# Design review: a minibinder for a bacterial carboxymuconolactone decarboxylase family protein

This site, on a bacterial carboxymuconolactone decarboxylase family protein, poses a problem of mixed chemistry. Its helices present aliphatic side chains and glycines alongside lysines and acidic residues, so a binder has to cover nonpolar surface without stranding charges away from water. The binding effects and structures described here come from computation, not measurement.

Target sequence: MTPYIQELIAIGASVGAHCQPCLTYHVGKAREMGVGEQEIREAVTVGQKVEKGAMSAMRDFSGNLLGSSSQNGSACCSGQASPERKSCCS

Starting binder, 91 residues: SSEVEEVFEYAEKAIKEFEKKFPSEEGKKAVEAGEALLDKLREKRDEMENPVLALAMAGAFGAFAQKQISNSGDNAPKALKNAAKNLLEMI

Backbone model:
Amino acid sequence: MTPYIQELIAIGASVGAHCQPCLTYHVGKAREMGVGEQEIREAVTVGQKVEKGAMSAMRDFSGNLLGSSSQNGSACCSGQASPERKSCCS
Amino acid sequence: SSEVEEVFEYAEKAIKEFEKKFPSEEGKKAVEAGEALLDKLREKRDEMENPVLALAMAGAFGAFAQKQISNSGDNAPKALKNAAKNLLEMI
């Protein structure tokens, strides 16, 4: 895999990892190699789409773990002994 | 070119490794989605004057699959399938 293609992949990976220093470095490297700005932008967008998929899966996992199965609990909107207004959903 | 094939071979290898790590029904569905993505990207590569987007998508998907293998989380198959679906919607 050539350095040209490696940098485009690294840009997407940096976005997916939420690593600002990584993204800055790899965008800079890509520019030094003559990678076009449109190609860099597309690589960033690819990383965003991958990350969105990962977050969606995590959201499903956490929802199941934290009790999405209790969606019709009658205790919703009751005052809680906890001091804060924890989201009284409705 | 040979660069294009290297990227797709990389991604295909990563999907095969993912399948070995996650042989569940969810893992197999994620692998199927990934293979469908790569097949579509190969078609788009052949239609494009500049295949850079297809290469970036294939490579990023392969790298993501490898990261999911390393993390070994319960959500890895769903994450991979969702990533494949989101990339397919771009094309």

Each step makes its swaps in the parent sequence, meaning the best binder design up to that point.

## Step 1: A83V

Binder A83, in helix 4, rests against target V50. Set against the parent sequence, the A83V variant is predicted to be a stronger binder, and the swap is kept.

Valine retains target V50 and reaches G53, while binder L87 loses contact with target V46. Glycine leaves a helix backbone exposed, and the extra methyl groups probably help cover it.

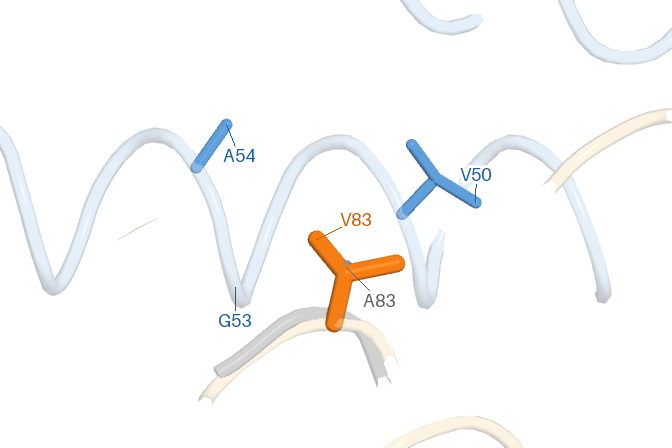
A83V beside target V50, G53 and A54, with the old side chain in gray, the new one in orange and target residues in blue. Throughout, dashed lines are the polar contacts of just the one model drawn; some don't hold up in repeat predictions, and the text doesn't count them.

## Step 2: E3V

Binder E3, in helix 1, lies against target T2. The E3V variant's modelled grip is far looser than before, so E3 stays.

The variant cannot be placed reliably on the target, leaving no contacts to interpret. A β-branched residue may suit the start of this helix poorly, but that is conjecture.

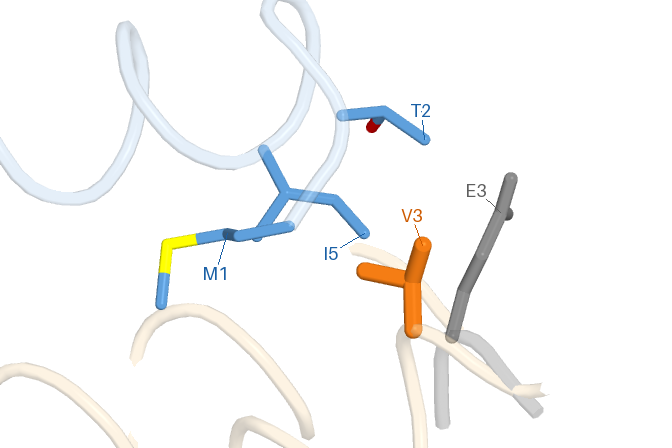
E3V near target M1, T2 and I5.

## Step 3: V52T/N86E

Binder V52, in helix 3, touches target E39. Binder N86, in helix 4, lies against target K49 and hydrogen-bonds to its backbone. Together the swaps are predicted to help binding, and both carry forward.

Threonine keeps valine's shape while adding a hydrogen bond to target E39. Glutamate gives up the backbone bond, stays against target K49 and forms a salt bridge with K52. Both plausibly complement the target's charges, though their contributions cannot be separated here.

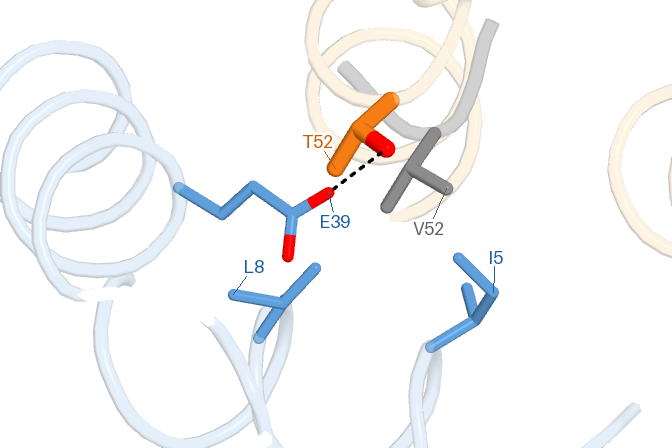
V52T with target I5, L8 and E39.

## Step 4: L55V/E86D

Binder L55, in helix 3, contacts target I5, while binder E86 touches target K49 and pairs with K52. The L55V/E86D variant is predicted to be a much weaker binder than the parent sequence and is discarded.

No dependable bound structure emerges. Both side chains become shorter, so lost reach toward target I5 or the lysines could be responsible, but neither swap is tested alone.

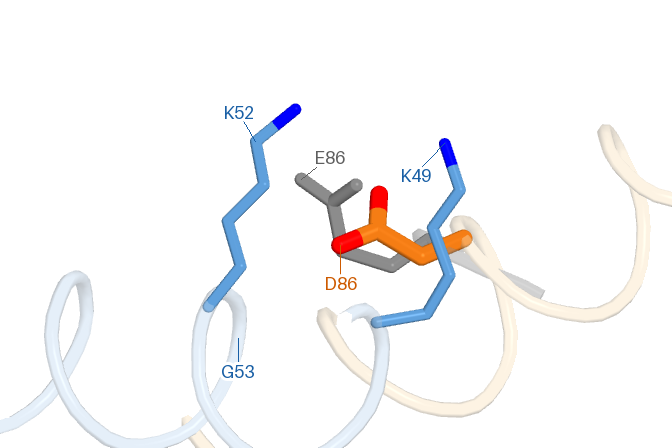
E86D alongside target K49, K52 and G53.

## Step 5: M57I/A60V

In binder helix 3, M57 contacts target V46, and A60 only grazes target I9, V46 and V50. The M57I/A60V variant's computed grip is tighter than before, and both swaps join the parent sequence.

Isoleucine retains target V46, while valine settles against target I9, G12 and V46. Elsewhere, binder E3 gains hydrogen bonds to target T2 and contact with I5. Fuller packing between the target helices is a likely explanation, although the gain belongs to the pair.

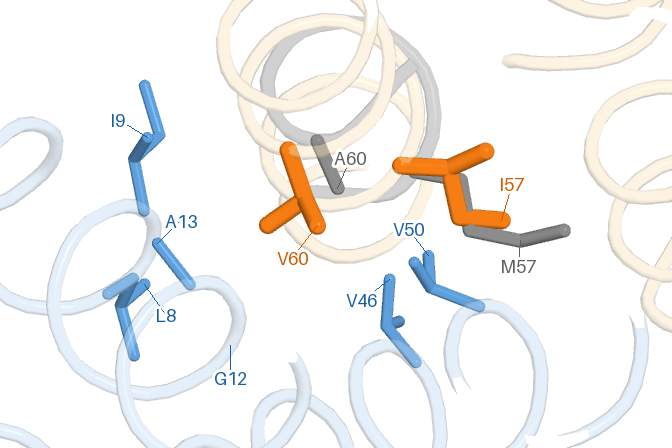
A60V and M57I among target L8, I9, G12, A13, V46 and V50.

## Step 6: A56V

Binder A56, also in helix 3, makes only glancing contact with target V46. In the calculation, A56V helps binding, and it is retained.

Valine now meets target L8 and A43. This single swap probably works by filling nonpolar space that alanine leaves open, one helical turn from binder V60.

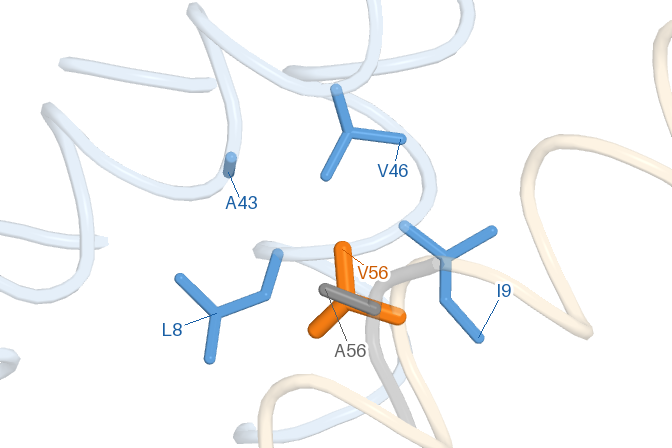
A56V with target L8, I9, A43 and V46.

## Step 7: D39N/N75D

Binder D39, in helix 2, has no persistent target contact. Binder N75, in helix 4, touches target F61 and hydrogen-bonds to the backbone of A57. The D39N/N75D variant is predicted to bind about as well as the parent sequence, which stands.

Binder N39 remains unengaged. The new aspartate keeps target F61 but cannot donate the backbone hydrogen bond, which appears dispensable.

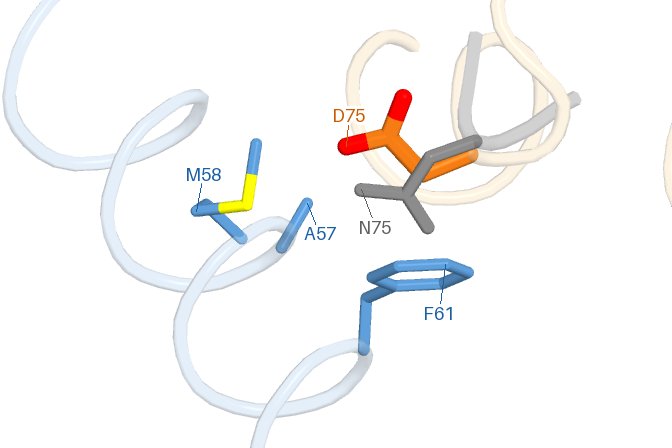
N75D near target A57, M58 and F61.

## Step 8: Y10L

Binder Y10, in helix 1, leans on target M1. The Y10L variant's expected grip is hardly tighter or looser than before, so tyrosine remains.

Leucine only brushes target M1, suggesting that the ring's contact with this chain end contributes little.

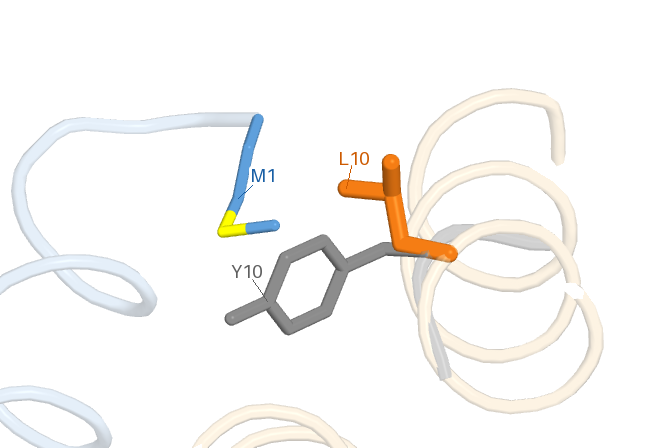
Y10L beside target M1.

## Step 9: E3Y/Y10I

Binder E3 touches target T2 and I5, hydrogen-bonding to the threonine's side chain and backbone, and binder Y10 contacts target M1. As modelled, E3Y/Y10I neither helps nor hurts binding and is not adopted.

The new tyrosine lies against target M1 and I5, while isoleucine finds no lasting partner. Aromatic packing may offset the missing hydrogen bonds. Their absence is tolerated here, so lost polarity alone is unlikely to explain E3V.

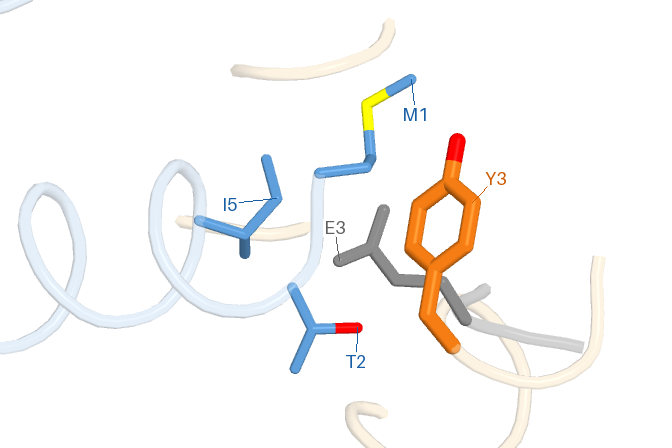
E3Y with target M1, T2 and I5.

## Step 10: V60W/L87D

Binder V60 sits against target I9, G12 and V46, and binder L87, in helix 4, against target V50. Compared with the parent sequence, V60W/L87D is predicted to be a far weaker binder and is dropped.

The prediction yields no trustworthy arrangement of the complex. Tryptophan may overfill the space between the target helices, and aspartate may bury a charge against target V50. Either or both could account for the loss.

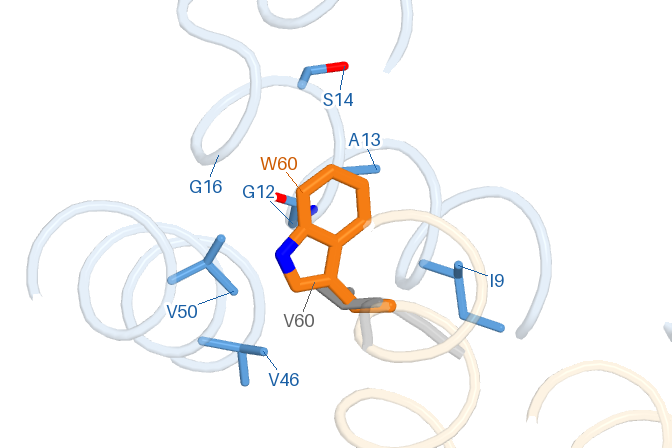
V60W laid onto the parent's pose, with target I9, G12, A13, S14, G16, V46 and V50.

## Step 11: E3D/D74P

Binder E3 hydrogen-bonds to target T2 and touches I5, whereas binder D74, in a loop, has no stable partner on the target. The E3D/D74P variant's predicted grip is about the same as before, and neither swap is kept.

Aspartate preserves the hydrogen bonds and adds target M1, while proline reaches target F61. Binder V7 and N75 gain packing with target I9 and A57 respectively, and binder Y10 loses target M1. These shifts seem to have little net value.

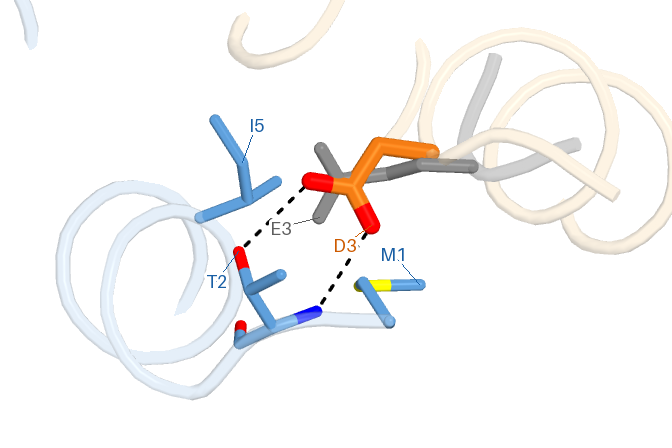
E3D beside target M1, T2 and I5.

## Step 12: E3D

Binder E3, with its contacts to target T2 and I5, is now swapped alone. E3D is computed to neither help nor hurt binding, leaving the parent sequence unchanged.

The shorter acid again bonds to target T2 and touches M1 and I5. Binder V7 gains target I9, binder V56 gains target V46, and binder Y10 loses target M1. Either carboxylate apparently serves here.

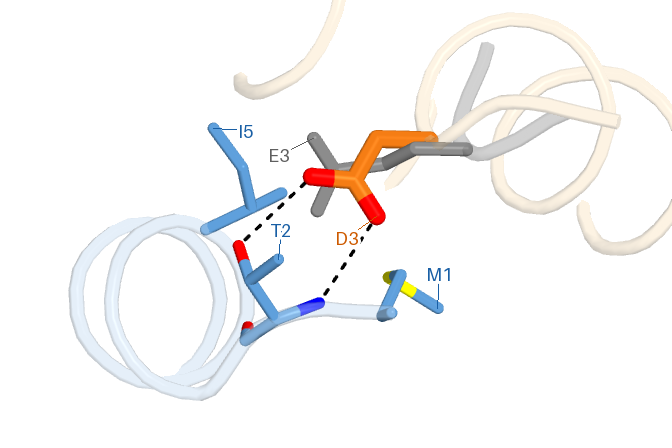
E3D with target M1, T2 and I5.

## Step 13: V83A/E86N

Binder V83 covers target V50, G53 and A54, and binder E86 forms salt bridges with target K49 and K52. Restoring both starting residues gives a binder predicted to be roughly equivalent to the parent sequence, so V83 and E86 stay.

Alanine touches only target V50, and asparagine regains its bond to the backbone of target K49. Binder L87 gains target V46 and K49, binder N82 shifts its hydrogen bond from target S56 to the G53 backbone, and binder N75 loses target A57 and F61. This rearrangement may compensate, or the remodelled helix 3 may make the earlier benefit of V83 less important.

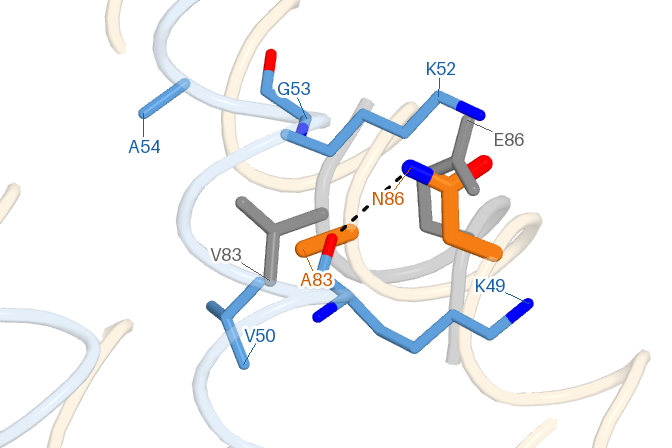
E86N and V83A with target K49, V50, K52, G53 and A54.

## Step 14: E3D/G73R

Binder E3 engages target T2 and I5, while the binder's loop residue G73 makes no sustained target contact. The E3D/G73R variant's modelled grip is essentially unchanged, and the pair is set aside.

Aspartate keeps the bonds to target T2 and touches M1 instead of I5, while arginine finds no steady partner. Binder V7, Y10 and V56 shift as in step 12, binder N75 loses its backbone bond, and binder V83 loses target A54. The added positive charge appears to offer nothing.

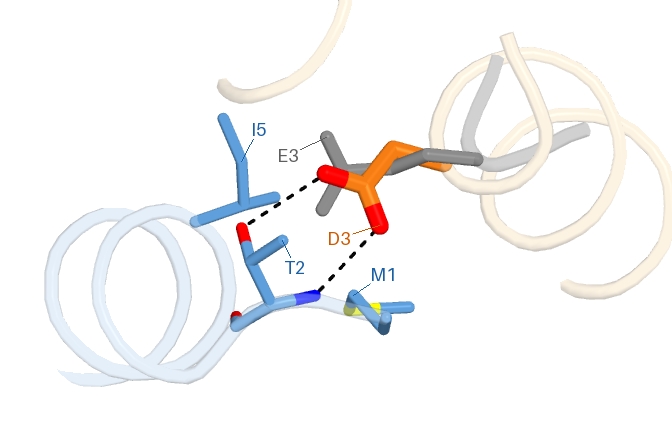
E3D near target M1, T2 and I5.

## Step 15: N75D

Binder N75 touches target F61 and bonds to the A57 backbone. Evaluated alone, N75D has no clear effect on predicted binding and is not carried forward.

Only the contact with target F61 survives, supporting the inference from step 7 that this hydrogen bond matters little.

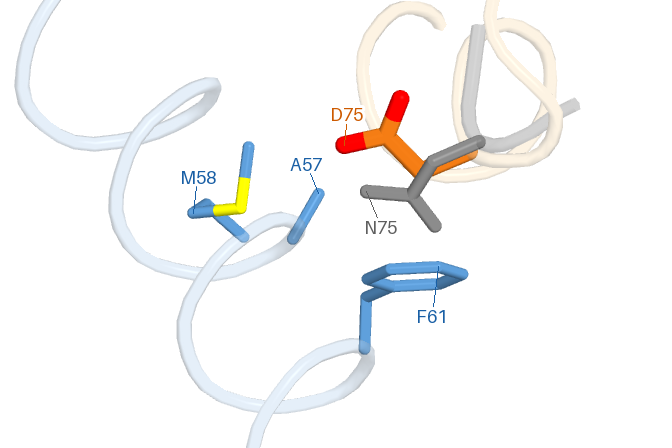
N75D alongside target A57, M58 and F61.

## Step 16: D74P

Binder D74 lacks a consistent target contact. The D74P variant is expected to be an equivalent binder to the parent sequence, which is retained.

Proline meets target F61, and binder N75 gains packing against target A57. As in step 11, added contact here brings no evident benefit, perhaps because this edge stays partly exposed to water.

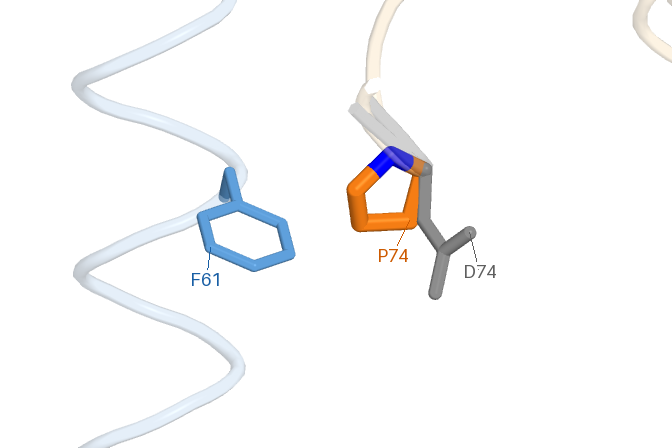
D74P beside target F61.

## The final design: V52T/A56V/M57I/A60V/A83V/N86E

The best design is the one reached in step 6. It is predicted to bind far better than the starting binder, and its interface is modelled with confidence.

Final sequence: SSEVEEVFEYAEKAIKEFEKKFPSEEGKKAVEAGEALLDKLREKRDEMENPTLALVIAGVFGAFAQKQISNSGDNAPKALKNVAKELLEMI

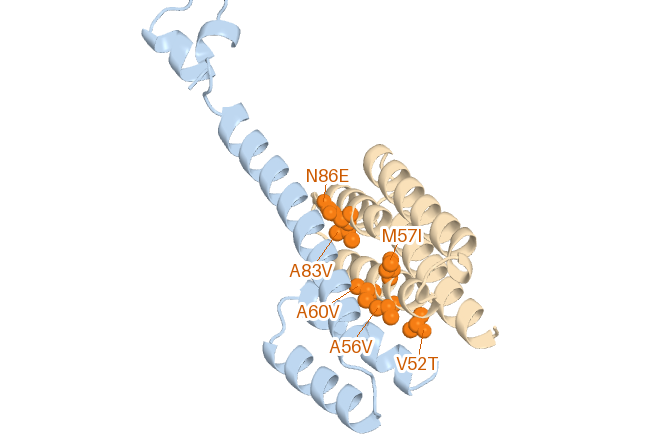
The whole final complex, with the target in pale blue, the binder in pale orange and side chains that differ from the start as orange spheres.

## What this target wants from a binder

The predictions favor medium-sized aliphatic side chains at the center. Binder V56, I57 and V60 cover target L8, I9, G12, A43 and V46, with the clearest individual evidence for V56. Binder F64, V83, L87 and M90 extend this nonpolar face around target V50, although the advantage of V83 appears to depend on context.

Around that center, the models place polar partners. Binder N50 hydrogen-bonds to target E39 and E42, binder E86 and E89 meet target K49, with E86 also reaching target K52, and binder K78 pairs with target D60. None is shown to be essential, and binder T52, introduced with E86, has no steady contact in the final model. Binder position 3 accepts either acid, or tyrosine alongside Y10I, while the swaps tried at positions 10, 39 and 73 to 75 offer no evident gain.

The predictions argue against valine at binder position 3, against shortening L55 and E86 together, and against combining a bulky ring at position 60 with a charge at position 87.